# Fitting a minibinder to an Rha family regulator

The binder covers a mostly helical surface of an Rha family transcriptional regulator from Alcaligenaceae, where aromatic side chains lie among charged ones. It is a three-helix minibinder of 91 residues.

Target: MHDSKLIDALGGTVEVAELCELTTGAVSQWRINGIPKGWKRFFRSHRPDVYQAWEGSMLPSQTMGPPAAGRNHA

Starting binder: SAEDEEAQAEVEAMSLEDLRAWLAELREGYREAQAFMRQTIRDREAEPARGLAGRRERQRAVDRSRARYQEVAAGILRDIERTKREIARLQ

Predicted starting complex, target first:
Amino acid sequence: MHDSKLIDALGGTVEVAELCELTTGAVSQWRINGIPKGWKRFFRSHRPDVYQAWEGSMLPSQTMGPPAAGRNHA
Amino acid sequence: SAEDEEAQAEVEAMSLEDLRAWLAELREGYREAQAFMRQTIRDREAEPARGLAGRRERQRAVDRSRARYQEVAAGILRDIERTKREIARLQ
């Protein structure tokens, strides 16, 4: 659910599939199952502005972000 | 790099229990990314291609998918090794 909002912020299922060079079906499954952590790392590196805006909009209890910091940087 | 320093600081702040859970998540993410790339490459290779130009464009799409996977996999593997090193330090 929260990961679905990141996909929307990145431009939607088709755009994310093109960015990742995956099928749209694979990205659609991420909306249900969550984005794998390695791909979130990829998005943080390639679209830091989008990722930081999405990360900053999340409630603390909703974050599954990088280890250690949760929503706050260590 | 700044990203590497941040990632290192993040694992250093984690408990051993959280590091082990994180490592499991990273390994699952690696397997999942690999499976998605394999399926994408299979699908692209199966696309009909019109003549030499079509076959060349299909191969370029396959090459792009493979290169993206290599980039993602390298990032995940760096995270895995960082996490394993910290676990070993704490044991």
């Amino acid at each position: 659910m929260h990961d679905s909002k990141l996909i929307d912020a990145l431009g939607g299922t088709v755009e994310v599939a093109e960015l990742c060079e995956l099928t749209t079906g694979a990205v659609s499954q991420w909306r249900i199952n969550g984005i794998p952590k390695g791909w979130k790392r990829f998005f943080r590196s390639h679209r830091p502005d989008v990722y930081q805006a999405w990360e900053g909009s999340m409630l603390p209890s909703q974050t599954m972000g990088p280890p250690a910091a949760g929503r706050n940087h260590a | 790099s700044a990203e590497d320093e941040e990632a290192q600081a993040e694992v250093e702040a984690m408990s051993l229990e959280d590091l082990r859970a994180w490592l499991a998540e990273l390994r699952e993410g690696y397997r999942e990314a690999q499976a998605f790339m394999r399926q994408t490459i299979r699908d692209r290779e199966a696309e009909p291609a019109r003549g030499l130009a079509g076959r060349r464009e299909r191969q370029r799409a396959v090459d792009r998918s493979r290169a993206r996977y290599q980039e993602v996999a390298a990032g995940i593997l760096r995270d895995i090794e960082r996490t394993k090193r910290e676990i070993a330090r704490l044991q």

Every structure and effect here comes from comparing computed models, and none is measured. Mutations always refer to the binder, and each round begins from the running best.

## Round 1

E10K, T40L and E71S together signal a predicted affinity loss. The original residues touch target P66, L22 and F42, respectively. The variant has no reliable placement, so the cause is unclear, and the starting design stays.

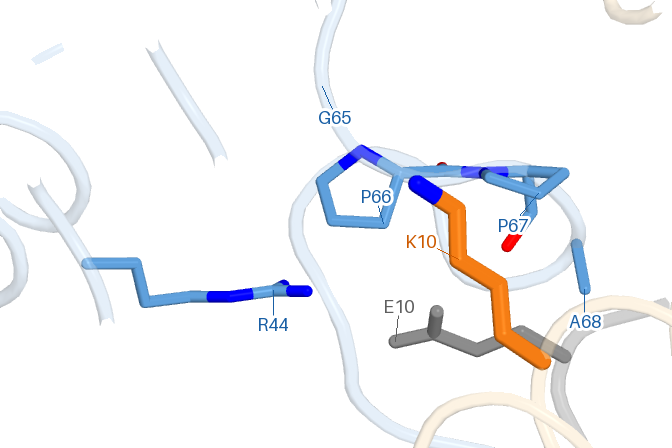
E10K near target R44 and P66, with the old side chain gray, the new one orange and target residues blue. Each close-up shows one of several predicted models, with close polar atoms joined by dashes; the text goes by what most predictions agree on, which may be fewer bonds.

## Round 2

Versus the running best, the A33M, F36M variant is predicted to bind far more strongly. On helix 2, M33 reaches target G38 and W39, where alanine had no steady contact. Position 36 trades target L22, A26 and W30 for P36. Binder Y69 now meets target L22 and W39, while binder T40 leaves L22. Flexible methionines may let the helices settle around the tryptophan. Both are carried forward.

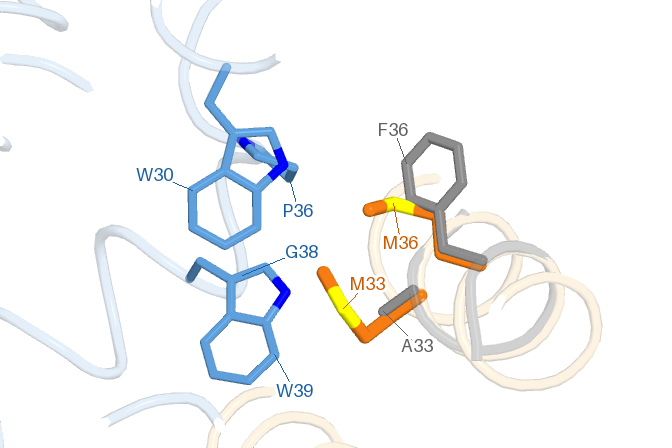
F36M and A33M beside target W30, P36, G38 and W39.

## Round 3

For E3Q, A9Q and M36Y, the computed verdict is a loss. On helix 1, Q3 still hydrogen-bonds to target S45 but lacks the charge for glutamate's salt bridge to target R41. Position 9 stays clear of the interface, and Y36 still touches target P36. Binder E71 loses its packing on target F42. None is kept.

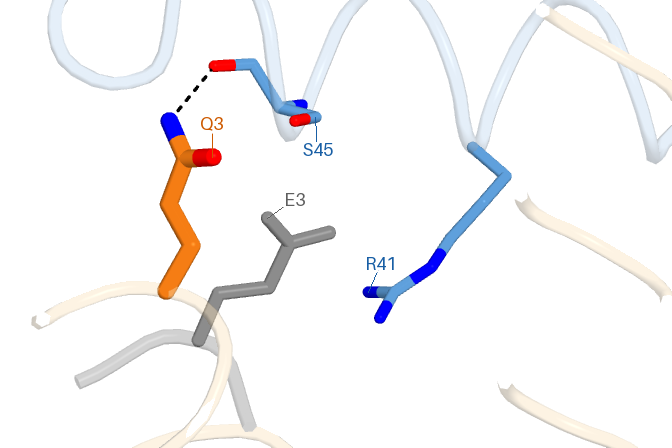
E3Q with target R41 and S45.

## Round 4

E6N, R68A and R78E are predicted to hurt binding severely, and are dropped. No dependable pose emerges. E6 only grazed target R44, and R78 sat near the like-charged target R41. The likeliest cause is truncating R68 on helix 3, which hydrogen-bonds to the backbone of target L19 and lies against C20, E21, W39 and F42.

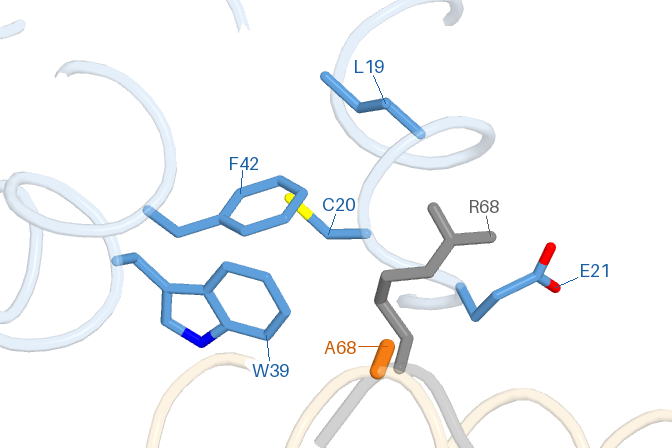
R68A with target L19, C20, E21, W39 and F42.

## Round 5

Relative to the running best, A9V and E71R make a far poorer binder in the model, with no settled pose. A9 had no steady contact, whereas E71 rested on target F42 and hydrogen-bonded to H46. Reversing its charge near the target's arginines may be the problem. Neither is retained.

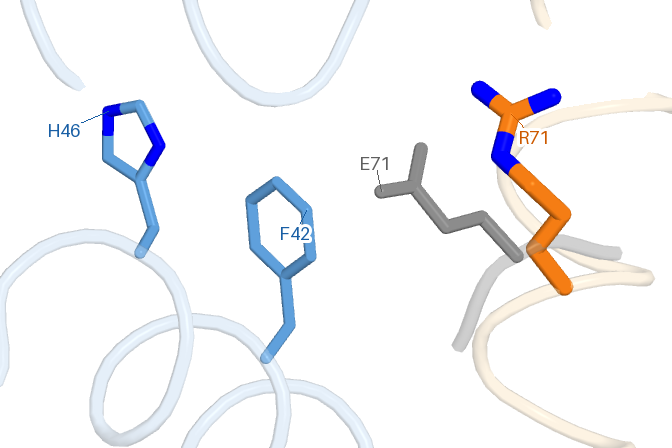
E71R with target F42 and H46.

## Round 6

E10A and E71K signal a large predicted affinity loss and are discarded. A10 touches target A69 in place of glutamate's salt bridge to target R44. K71 still lies on target F42 but drops the bond to H46, and binder E3 loses its packing on target S45. Removing two acids plausibly suits this basic surface poorly.

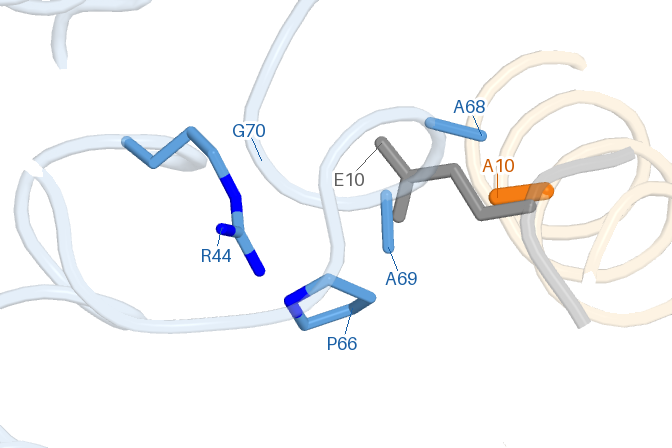
E10A near target R44, P66 and A69.

## Round 7

The M36E, R64K, A73L variant is expected to bind more strongly than the running best. E36 exchanges packing on target P36 for a hydrogen bond to W39, whose ring NH can donate to a carboxylate. K64 stays against target E21 without arginine's salt bridge, and position 73 remains off the interface. The new bond may explain the gain, and all three are carried forward.

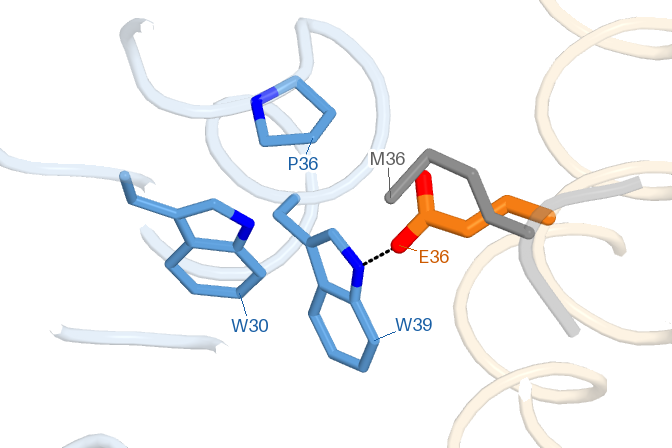
M36E with target W30, P36 and W39.

## Round 8

For E3L, E25N and D79P, the computed verdict is neutral, so the running best stands. L3 lets go of target S45, while N25 and P79 give up salt bridges to target K37 and R41. Proline also tends to disrupt helices. The contacts do not explain this tolerance, though it suggests these outer links are dispensable.

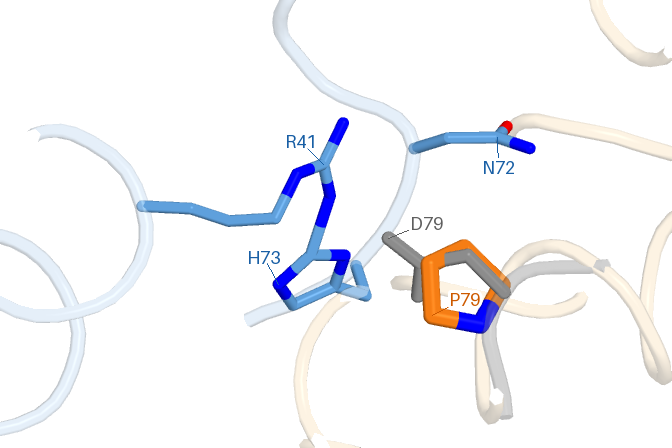
D79P near target R41, N72 and H73.

## Round 9

E3S and R68F are predicted to hurt binding badly, leaving no trustworthy pose, and are dropped. E3's bond to target S45 seemed expendable in round 8, which points to position 68. Phenylalanine offers bulk but cannot reproduce arginine's hydrogen bond to target L19 or its salt bridge to E21.

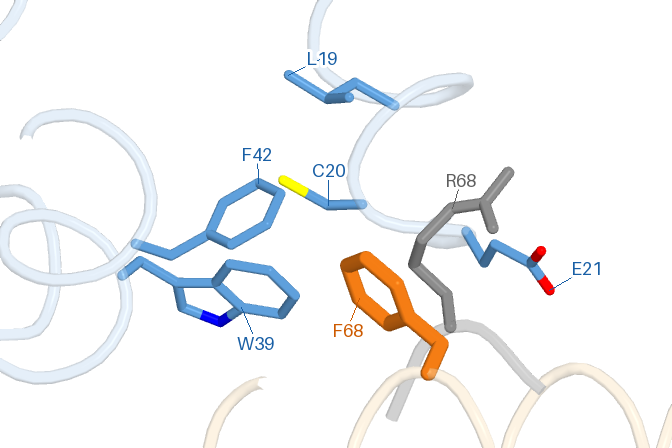
R68F among target L19, C20, E21, W39 and F42.

## Round 10

E3D and V72L give a much poorer predicted binder than the running best. The shorter D3 hardly reaches target S45. On helix 3, L72 touches target G38, W39 and F42 just as valine did. The contacts leave the loss unexplained, although leucine may be too large here. Neither is kept.

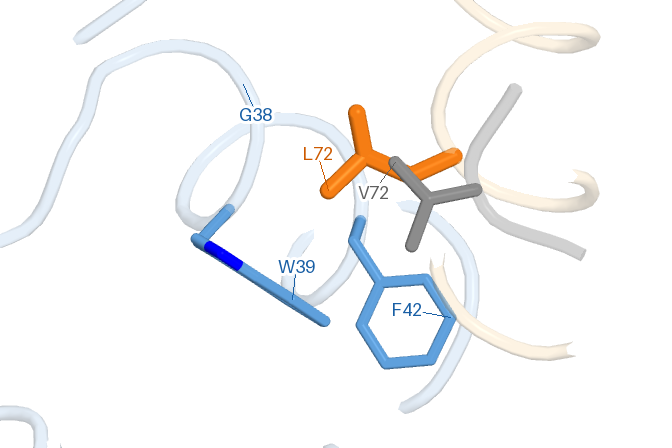
V72L against target G38, W39 and F42.

## Round 11

V72G, I76N and D79S point to a large predicted affinity loss and are discarded. G72 only brushes target F42, abandoning G38 and W39. Position 76 remains marginal, and S79 replaces the salt bridge to target R41 with a hydrogen bond. Removing valine's hydrophobic packing probably matters most.

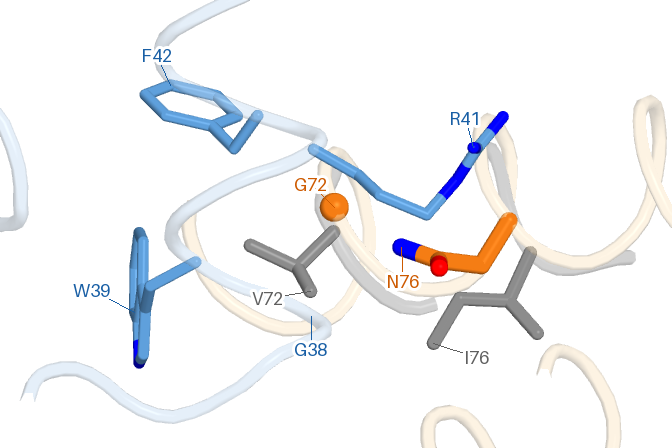
V72G and I76N with target G38, W39, R41 and F42.

## Round 12

Versus the running best, the G29T, E32D, L52R variant is modelled as the stronger binder. On helix 2, T29 rests against target K37, where glycine had no steady contact. Positions 32 and 52 stay off the interface. Binder R82 also leaves the like-charged target R41. Added packing and reduced repulsion may both help, and all three mutations are carried forward.

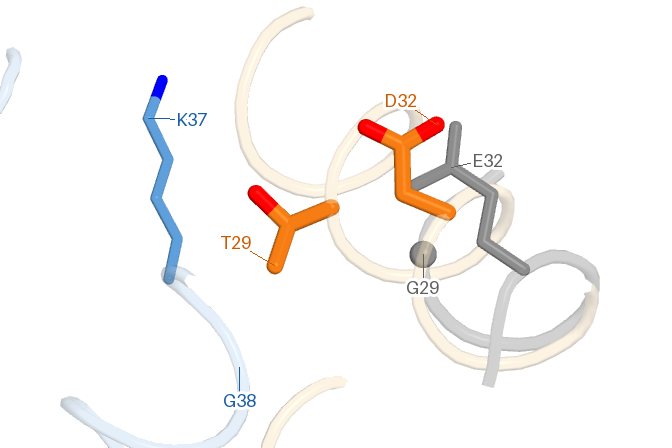
G29T and E32D near target K37 and G38.

## Round 13

For W22F and E36Q, the computed verdict is neutral, and neither is adopted. Either ring at position 22 just grazes target R41. Q36 swaps the bond to target W39 for packing on P36, and binder E71 leaves target F42. The W39 bond therefore looks replaceable.

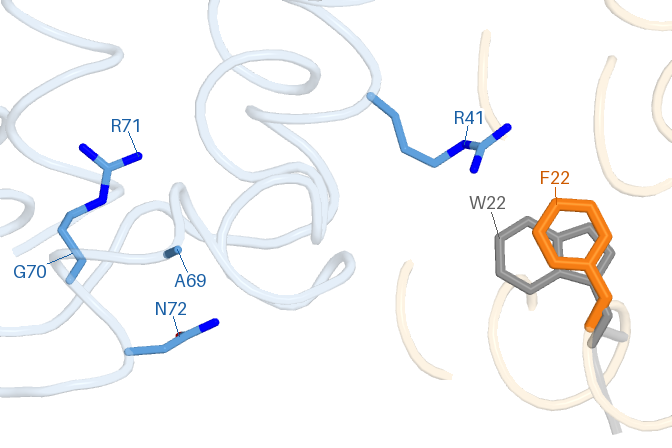
W22F near target R41 and R71.

## Round 14

E25K, E36K and R68Y are predicted to hurt binding greatly and are dropped. The variant has no reliable pose. The lysines replace acids that bonded to target K37 and W39, possibly adding repulsion, while tyrosine lacks the charge and flexibility of R68. Any of these could contribute.

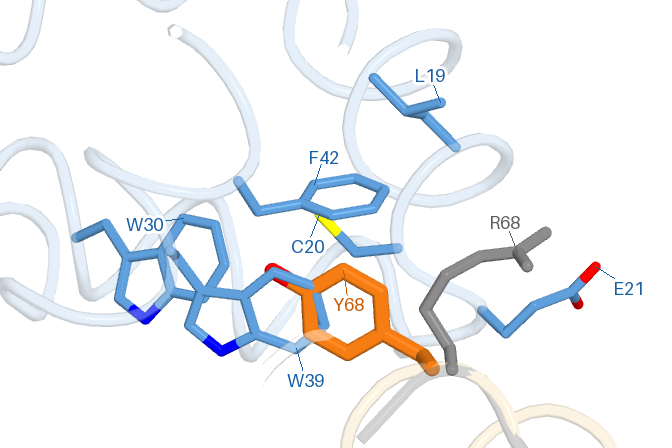
R68Y with target L19, E21, W39 and F42.

## Round 15

Relative to the running best, E10K, Y69M and V72F make a far poorer predicted binder, with no settled placement. They remove the acid paired with target R44 and the ring lying on target L22 and W39, and may crowd valine's site beside target G38. None is retained.

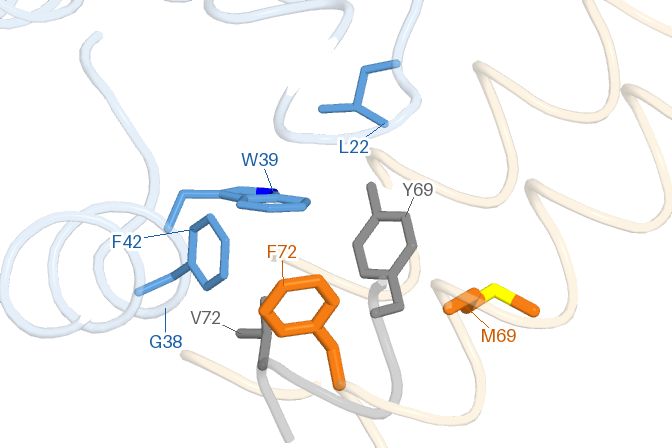
V72F and Y69M with target L22, G38, W39 and F42.

## Round 16

E6R and E36D signal little predicted change in affinity, so the running best stands. R6 skims target R44 and P48 as well as Q52, which glutamate already brushed. D36 seems too short to keep the bond to target W39. New packing of binder R44 on target T23 may compensate.

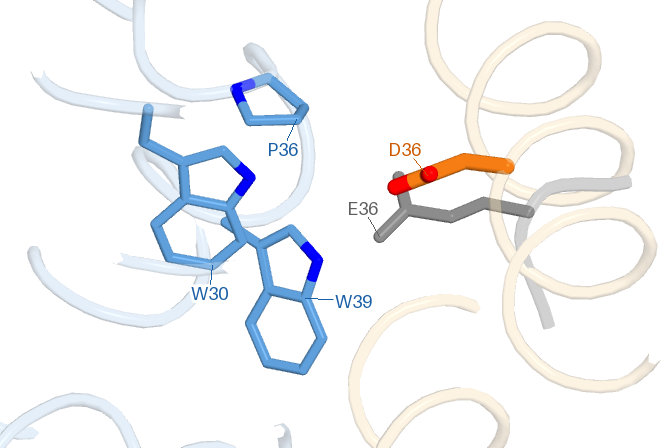
E36D with target W30, P36 and W39.

## Round 17

The D18V, W22Y, D79E variant is expected to bind about as well as the running best, which stays. Position 18 remains clear of the target. Y22's hydroxyl gains a hydrogen bond to target R41, while E79 loses the salt bridge there. The pose shifts, breaking links from binder E3, E10 and E71 to target S45, R44 and F42.

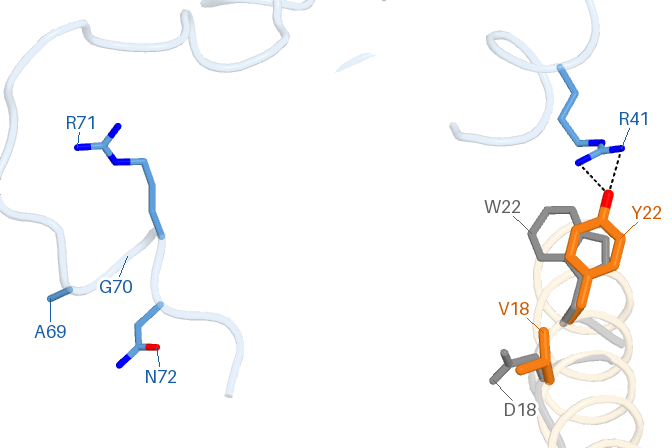
W22Y and D18V, shown with target R41 and R71.

## Round 18

For K64L, V72A and D79K, the computed verdict is a large loss, with no dependable pose. The mutations remove the lysine beside target E21, shrink the side chain against target W39 and F42, and put a positive charge where aspartate paired with target R41. Their effects cannot be separated, and none is kept.

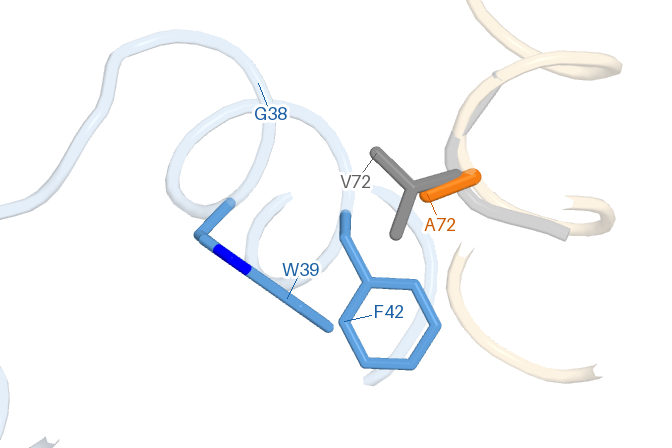
V72A with target G38, W39 and F42.

## What the predictions favor

The best design comes from round 12 and is predicted to bind far better than the start, with a confidently modelled interface. It carries G29T, E32D, A33M, F36E, L52R, R64K and A73L.

Final binder: SAEDEEAQAEVEAMSLEDLRAWLAELRETYRDMQAEMRQTIRDREAEPARGRAGRRERQRAVDKSRARYQEVLAGILRDIERTKREIARLQ

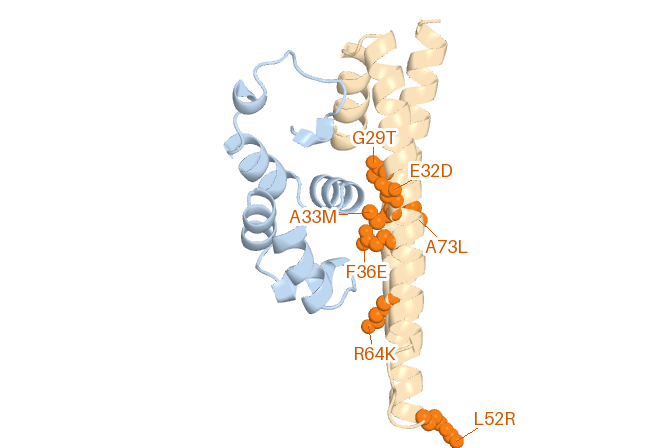
The final complex, with the target pale blue, the binder pale orange and side chains changed from the start as orange spheres.

The predictions favor close packing around target G38, W39 and F42, supplied by a flexible methionine at binder position 33, an aromatic ring at 69 and a compact valine at 72. They also favor arginine at 68, which both packs there and bonds to the target's L19 backbone. Every variant altering 68 or 72 fares far worse, though always with other mutations present.

Around this center, the models favor threonine at 29 against target K37 and acids at 10 and 71, facing target R44 and H46. Position 36 accepts glutamate, glutamine or aspartate, and the polar links from 3, 25 and 79 appear optional. The changes to avoid are replacing R68, enlarging or shrinking V72, and putting positive charge at 10 or 71.